Side-chain changes in a minibinder against a Cesiribacter STAS/SEC14 domain protein

The binder covers a surface of helices and loops on a STAS/SEC14 domain-containing protein from Cesiribacter, where exposed hydrophobic and aromatic side chains lie among acidic ones. No binder described here has been made or assayed; structures and binding effects alike are predictions.

Target sequence: MKIEVKNKLGQTYYTGFMNTARGWYEGEWNGYVNSDEVIEAVKIVMANTDQSTFTKSLNDSSKGEGSWDEANDWLGQNWIPYAVAGGLQKFAFVVSPDIFSAMSSEDLQTKIPGTGFEMRTFQHRSEAEAWLSA

Starting binder, 83 residues: MNLFGASPPTQEFFKALRRLRRKLARKAKSKEQEREVDKRMSAAVEAIVERMLLAEENGRPFDGIEDVLEDIAEPIEEFLDED

Predicted structure:
Amino acid sequence: MKIEVKNKLGQTYYTGFMNTARGWYEGEWNGYVNSDEVIEAVKIVMANTDQSTFTKSLNDSSKGEGSWDEANDWLGQNWIPYAVAGGLQKFAFVVSPDIFSAMSSEDLQTKIPGTGFEMRTFQHRSEAEAWLSA
Amino acid sequence: MNLFGASPPTQEFFKALRRLRRKLARKAKSKEQEREVDKRMSAAVEAIVERMLLAEENGRPFDGIEDVLEDIAEPIEEFLDED
């Protein structure tokens, strides 16, 4: 299963797949995204994945930019319960070098304690992969 | 940049910056304008970050946050108000 989400200009801003070799769902963000686009991509992921088959997720935003903190209320109300119900345990987030994107991910992280899974942020993808493989 | 480890005054600046960004982004009439807001704010913040870290390193609170935020906002508001 492979997901590609395109903006109105036809540019792919999110790709995702079940990384069965490594044992996690993997998503990658590319280019500028806003809150509406984050919500759209996550809706597509939720509609097209069976989260109950993986307890680990890698989210790589290192090539993404833009502020999406206005999506975080929706993510808290919709995506987090979905992930918990599907058995997610570890959510590794590779942060963007873009300050507003990084601020959005740190804001999301404040909503995670007590939900049922652990979110960690990483500067480098290799660190995120090491944590998920541990 | 590690926002979780920053001092309380630095954390307050980033909270205020986030609120300002939301305010300005709501005025944007297109995705392209919204991206331009983010670009302009990021450039302005980079120019300030070194000052903030120096003040923190010397044990001085970074004051003038409201003036700094106004200086960031004014040219972006003018951009957003252009026809």

The binder meets this surface with its N-terminal loop and first two helices. Every change is made in the binder, and each trial is compared with the parent, the best design up to that point. Changes are carried forward only when they improve on the parent.

(1) Tyrosine in place of Leu3, phenylalanine in place of Leu17 and tyrosine in place of Glu34 are together predicted to destabilize the complex greatly. In the parent, Leu3 rests on target Met103 and Glu106, Leu17 lies against target Phe100, and Glu34 grazes target Tyr32 and Asn34. The rings may be too bulky, but the variant cannot be placed reliably and no single change can be blamed.

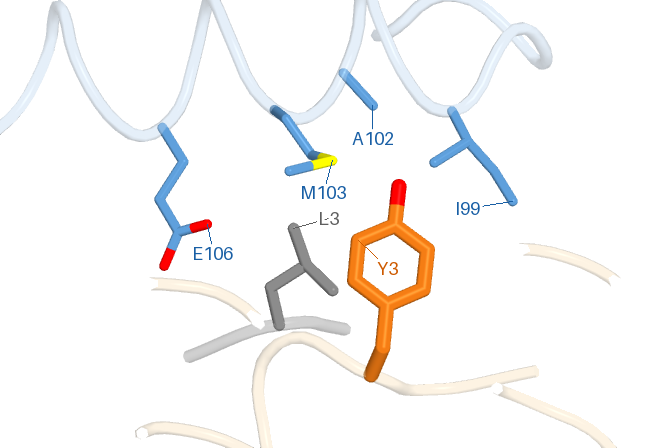
Tyrosine in place of Leu3 near target Ile99, Met103 and Glu106, with the old side chain gray, the new one orange and target residues blue. Each close-up shows one of several predicted models, with close polar atoms joined by dashes; the text goes by what most predictions agree on, which may be fewer bonds.

(2) Histidine in place of Phe4, leucine in place of Arg21 and isoleucine in place of Met41 are predicted to destabilize the complex. The parent's Phe4 lies on target Glu106 and Gln109, while Arg21 and Met41 both touch target Phe100. Shorter, branched side chains may cover that ring less well, although the binding mode is too uncertain to show this.

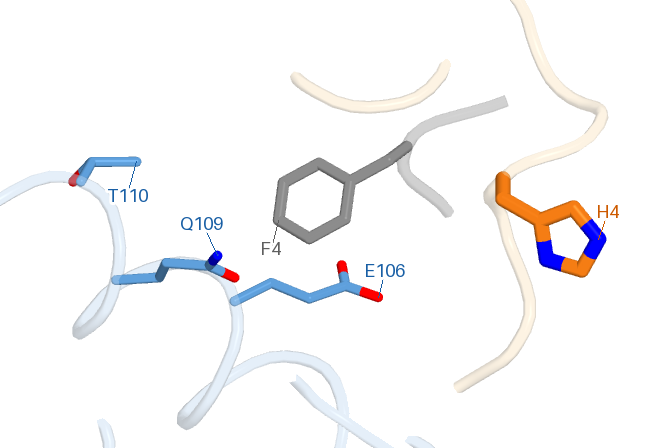
Histidine in place of Phe4, with target Glu106, Gln109 and Thr110.

(3) With leucine in place of Phe14, in the first helix, predicted stability is essentially unchanged. Contact with target Ile99 gives way to a glancing one with target Met103, so an aromatic ring seems unnecessary here.

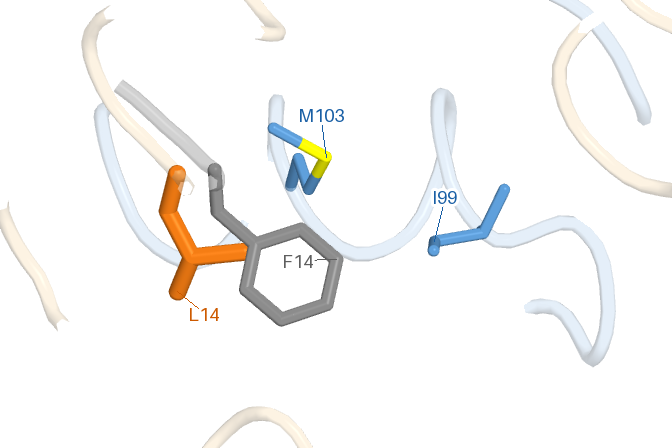
Leucine in place of Phe14, with target Ile99 and Met103.

(4) Methionine in place of Leu3, glutamate in place of Lys31 and arginine in place of Asp38 are predicted to destabilize the complex severely. In the parent's second helix, Lys31 pairs with target Glu37, and Asp38 hydrogen-bonds to target Tyr32 and the Ser67 backbone. Charge repulsion at position 31 or crowding at 38 could contribute, but no dependable arrangement emerges to distinguish these from the effect of changing loop residue Leu3.

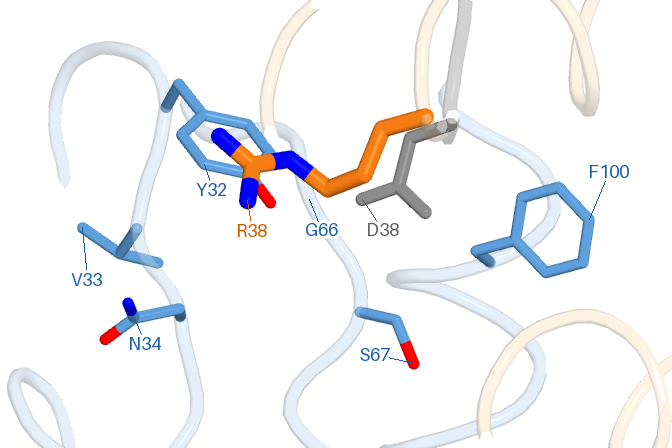
Arginine in place of Asp38, overlaid on the parent's pose, with target Tyr32, Gly66, Ser67 and Phe100.

(5) Serine in place of Arg21 is predicted to destabilize the complex greatly. The arginine extends from the first helix to lie against target Ser67 and Phe100, and without it the binder finds no well-defined position. Serine is probably too small to supply that packing.

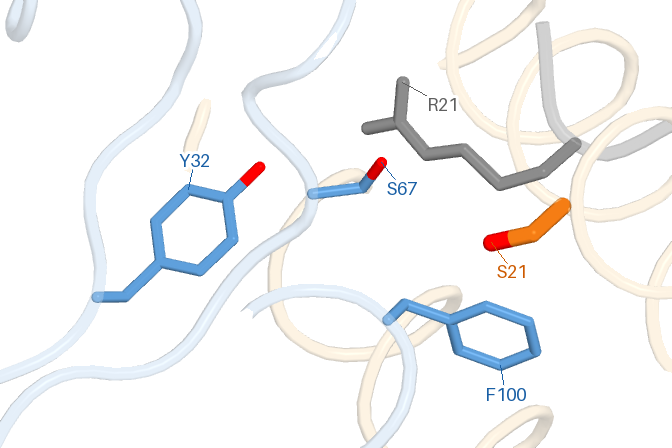
Serine in place of Arg21, with target Tyr32, Ser67 and Phe100.

(6) Lysine in place of Phe4 is predicted to leave stability about the same. The ring's contacts with target Glu106 and Gln109 disappear, and the lysine finds no lasting partner despite the nearby acid. This loop position appears to contribute little.

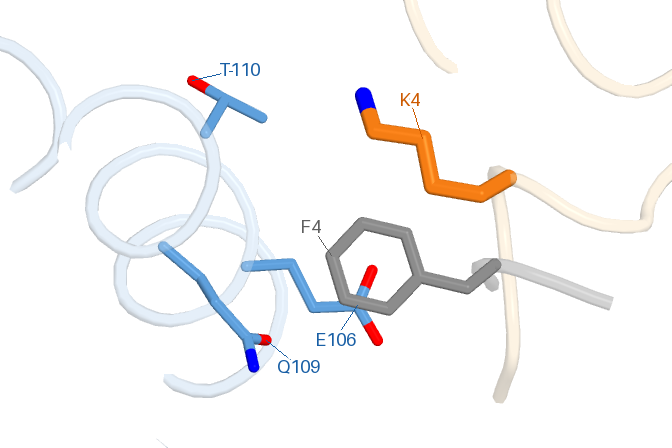
Lysine in place of Phe4, with target Glu106, Gln109 and Thr110.

(7) Glutamate in place of Arg21, glutamine in place of Lys31 and tyrosine in place of Val45 are predicted to bring a large destabilization. The variant gives up Arg21's packing and Lys31's salt bridge to target Glu37, and adds bulk where valine just reaches target Ile99. Its placement is unresolved, though trial 5 suggests that losing Arg21 could suffice.

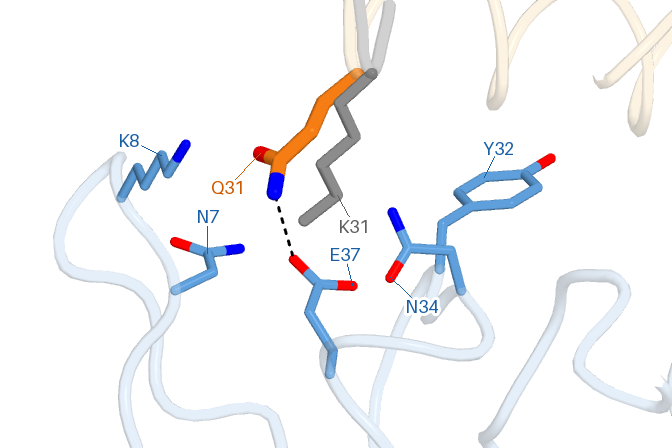
Glutamine in place of Lys31, with target Tyr32, Asn34 and Glu37.

(8) Alanine in place of the binder's Glu70 has no appreciable predicted effect on stability. Neither side chain at this third-helix position keeps any contact with the target.

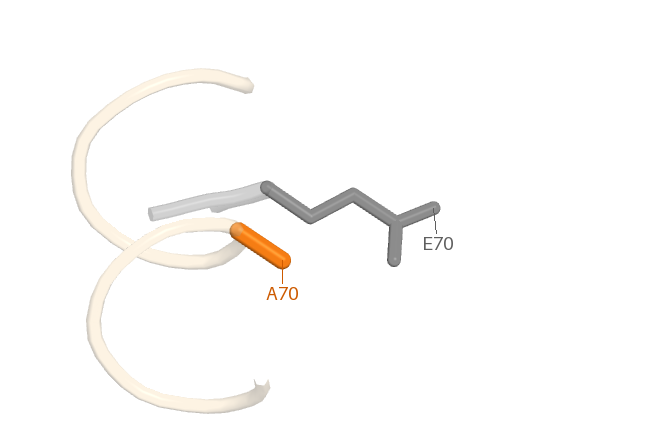
Alanine in place of binder Glu70, with no target residue near enough to draw.

(9) Histidine in place of Arg22, lysine in place of Glu34 and leucine in place of Arg35 are predicted to destabilize the complex. His22 hydrogen-bonds to target Asp69 where arginine formed a salt bridge, Leu35 keeps contact with target Tyr32 but cannot pair with target Glu65, and Lys34 has no steady partner. Binder Lys31 also leaves target Glu37 and nears the like charge of target Lys8. These losses seem to outweigh a new salt bridge from Arg21 to target Glu70.

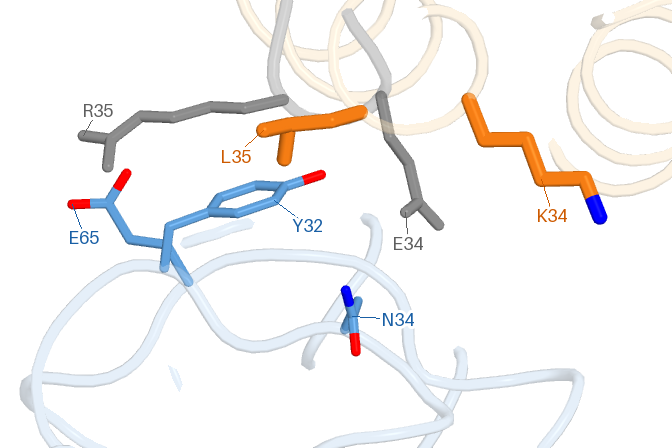
Leucine in place of Arg35 and lysine in place of Glu34, with target Tyr32, Asn34 and Glu65.

(10) With alanine in place of Arg19, histidine in place of Arg21 and lysine in place of Arg22, the complex is predicted to be about as stable as before. Position 19 stays clear of the target, and Lys22 loses the salt bridge to target Asp69. Binder Asp38 loses its hydrogen bond to target Tyr32 and approaches the like-charged target Asp98. His21 still lies on target Phe100, suggesting that a flat ring can stand in for arginine's planar end.

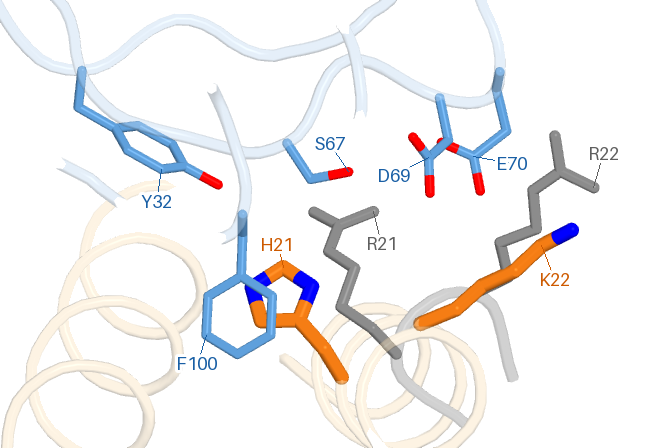
Histidine in place of Arg21 and lysine in place of Arg22, with target Ser67, Asp69, Glu70 and Phe100.

(11) Glutamate in place of Arg18 leaves predicted stability roughly level. Salt bridges from the first helix to target Asp69 and Asp107 vanish, and the new acid sits near Asp69, while contact with target Met103 survives. The contacts do not explain this tolerance, though exposed ion pairs often contribute little.

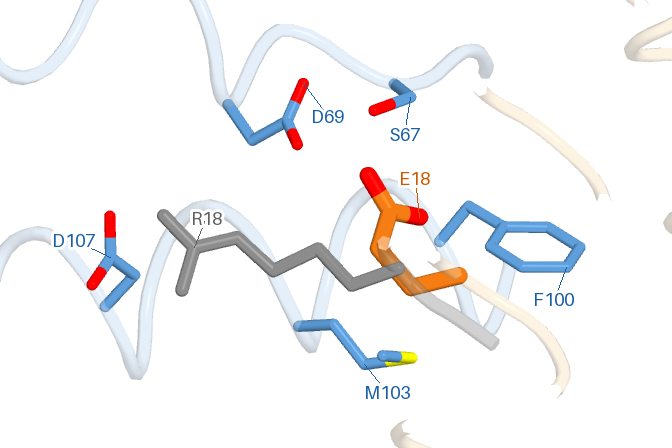
Glutamate in place of Arg18, with target Asp69, Met103 and Asp107.

(12) Leucine in place of Lys31 is predicted to be about neutral for stability. It trades contact with target Tyr32 and the Glu37 salt bridge for packing against target Leu9. Binder Glu32 also reaches that leucine, and Val45 settles on target Ile99, so added packing may offset the lost ion pair.

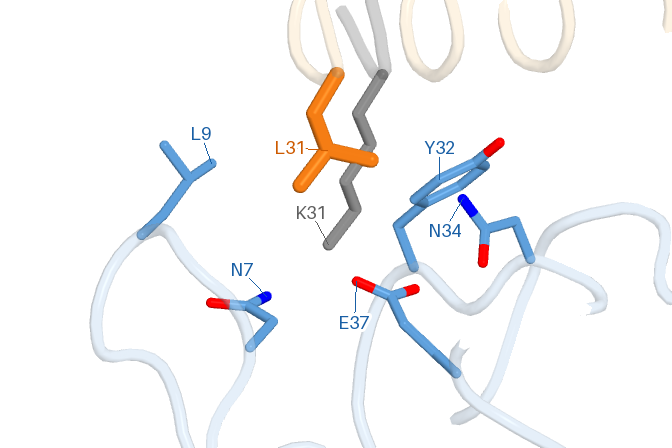
Leucine in place of Lys31, with target Leu9, Tyr32 and Glu37.

(13) Histidine in place of Asp38 is predicted to stabilize the complex greatly. The aspartate hydrogen-bonded to target Tyr32 and the Ser67 backbone; the histidine fits against target Tyr32, Gly66, Asp98 and Phe100, hydrogen-bonding to Asp98 and the Gly66 backbone. A polar ring plausibly suits this aromatic and acidic site better than a negative charge does. Binder Glu34 now hydrogen-bonds to target Tyr32, and Arg18 gains contact with target Phe100 as Leu17 loses it. This variant becomes the parent.

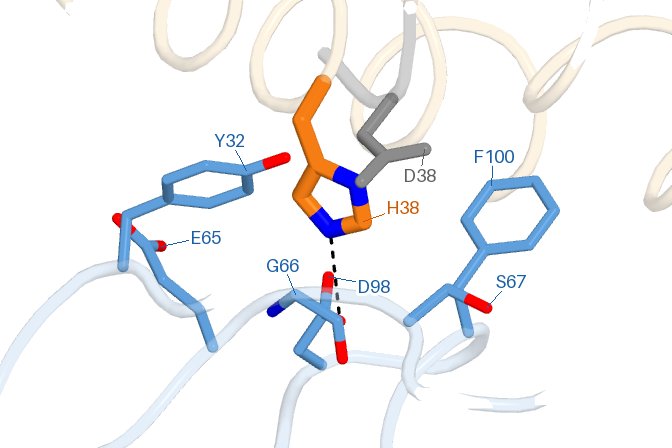
Histidine in place of Asp38, with target Tyr32, Gly66, Ser67, Asp98 and Phe100.

(14) Phenylalanine in place of Glu34 is predicted to destabilize the complex sharply. In the new parent, this glutamate lies against target Tyr32 and hydrogen-bonds to both it and target Asn34. A bulky nonpolar ring cannot make those bonds, which may explain why no convincing binding mode is found.

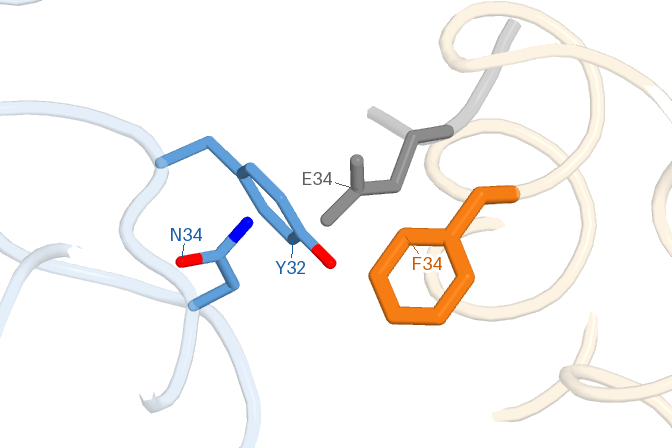
Phenylalanine in place of Glu34, with target Tyr32 and Asn34.

(15) A large destabilization is predicted with lysine in place of Met1, arginine in place of Phe4 and aspartate in place of Glu34. The loop loses its packing on target Ile99, Glu106, Asp107 and Thr110. The shorter Asp34 still bonds to target Tyr32 but no longer to target Asn34, and binder Arg22 loses its salt bridge to target Glu70. The share of each change is unknown.

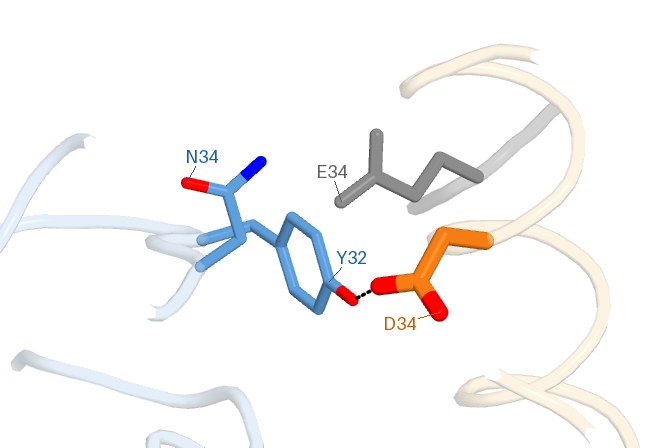
Aspartate in place of Glu34, with target Tyr32 and Asn34.

(16) Glutamate in place of Arg22, methionine in place of Glu32 and glutamine in place of Glu34 are predicted to destabilize the complex. Glu22 faces a like charge in target Glu70, formerly its position's salt-bridge partner, and Met32 loses a faint contact with target Leu9. Gln34 bonds to target Asn34 but not Tyr32, while binder His38 loses its bond to the target's Gly66 backbone. New salt bridges from binder Arg18 and Arg21 apparently do not compensate.

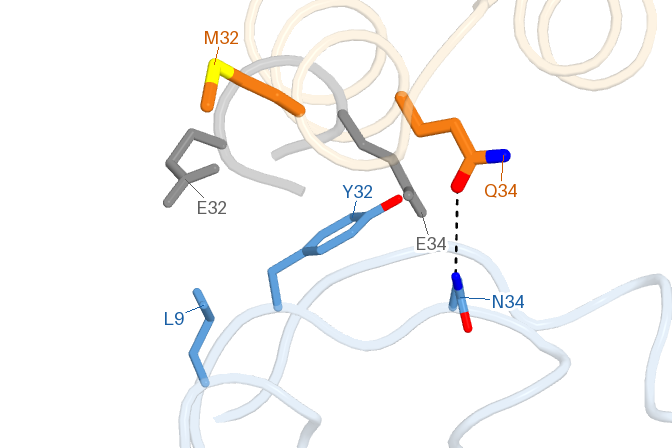
Glutamine in place of Glu34 and methionine in place of Glu32, with target Leu9, Tyr32 and Asn34.

(17) Aspartate in place of Glu32, lysine in place of Glu34 and glycine in place of Arg35 are predicted to destabilize the complex strongly. The parent's Glu32 only brushes target Leu9, but Glu34 and Arg35 both engage target Tyr32. Losing those contacts could be responsible, as could glycine loosening the helix; the variant's position is too uncertain to tell.

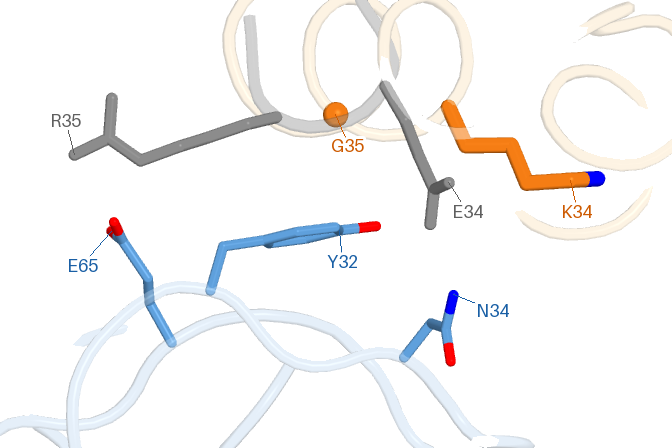
Lysine in place of Glu34 and glycine in place of Arg35, with target Tyr32, Asn34 and Glu65.

(18) Arginine in place of Met1, leucine in place of Phe14 and alanine in place of Ser42 are predicted to stabilize the complex. Arg1 gives up contact with target Ile99, while Leu14 rests on target Met103 as the phenylalanine did. In the second helix, Ala42 exchanges serine's hydrogen bond to target Asp98 for packing on target Phe100. A helix-favoring methyl group beside that ring is a plausible benefit, but its effect is not isolated. All three changes pass into the parent.

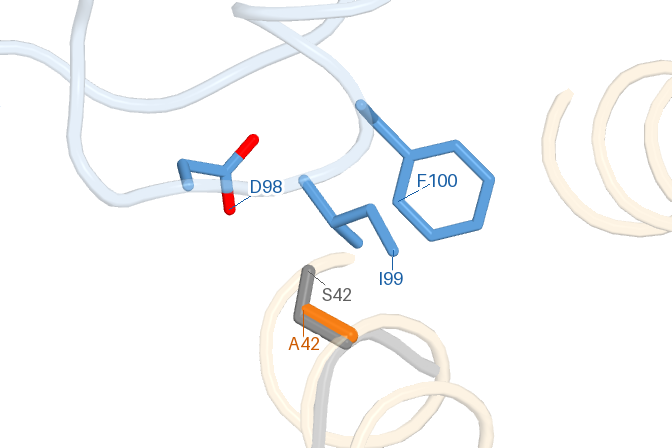
Alanine in place of Ser42, with target Asp98, Ile99 and Phe100.

(19) Isoleucine in place of Phe4, valine in place of Arg21 and leucine in place of Glu34 are predicted to destabilize the complex greatly. The parent's Phe4 covers target Ala102, Met103 and Glu106. No reliable arrangement is obtained, but trials 5 and 14 suggest that losing Arg21's reach to target Phe100 and Glu34's hydrogen bonds matters more than the loop change.

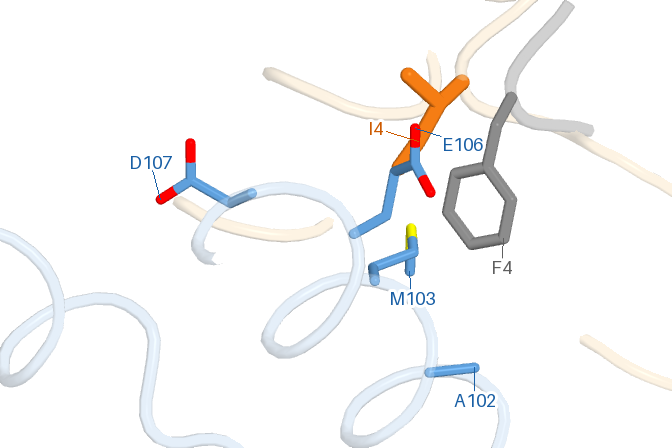
Isoleucine in place of Phe4, overlaid on the parent's pose, with target Ala102, Met103, Glu106 and Asp107.

The best design is that of trial 18, carrying Arg1, Leu14, His38 and Ala42. Its interface is modelled with confidence, and it is predicted to form a much more stable complex than the starting binder.

Final sequence: RNLFGASPPTQEFLKALRRLRRKLARKAKSKEQEREVHKRMAAAVEAIVERMLLAEENGRPFDGIEDVLEDIAEPIEEFLDED

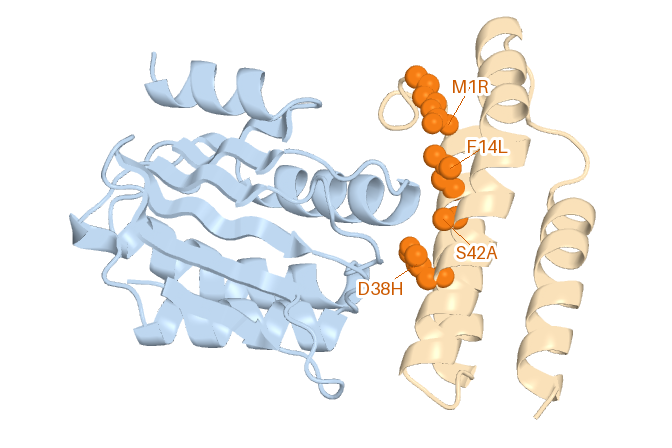
The final complex, with the target pale blue, the binder pale orange and side chains that differ from the start as orange spheres.

The predictions favor a binder that surrounds target Phe100 and Tyr32. At binder position 38 they favor histidine, which touches both rings while hydrogen-bonding to target Asp98 and the Gly66 backbone. Position 21 appears to need a side chain that can lie against target Phe100, with arginine retained and histidine tolerated in one combination. With His38 present, position 34 is best served by glutamate, which bridges target Tyr32 and Asn34. Nonpolar side chains at binder positions 14, 41, 42 and 45 complete the cover of target Ile99, Phe100 and Met103.

Basic residues at binder positions 18, 22, 31 and 35 complement the target's acidic rim, although those at 18 and 31, like Phe4, can each be replaced at little predicted cost in the starting design. The clearest things to avoid are a very small side chain at position 21 and a bulky nonpolar one at position 34.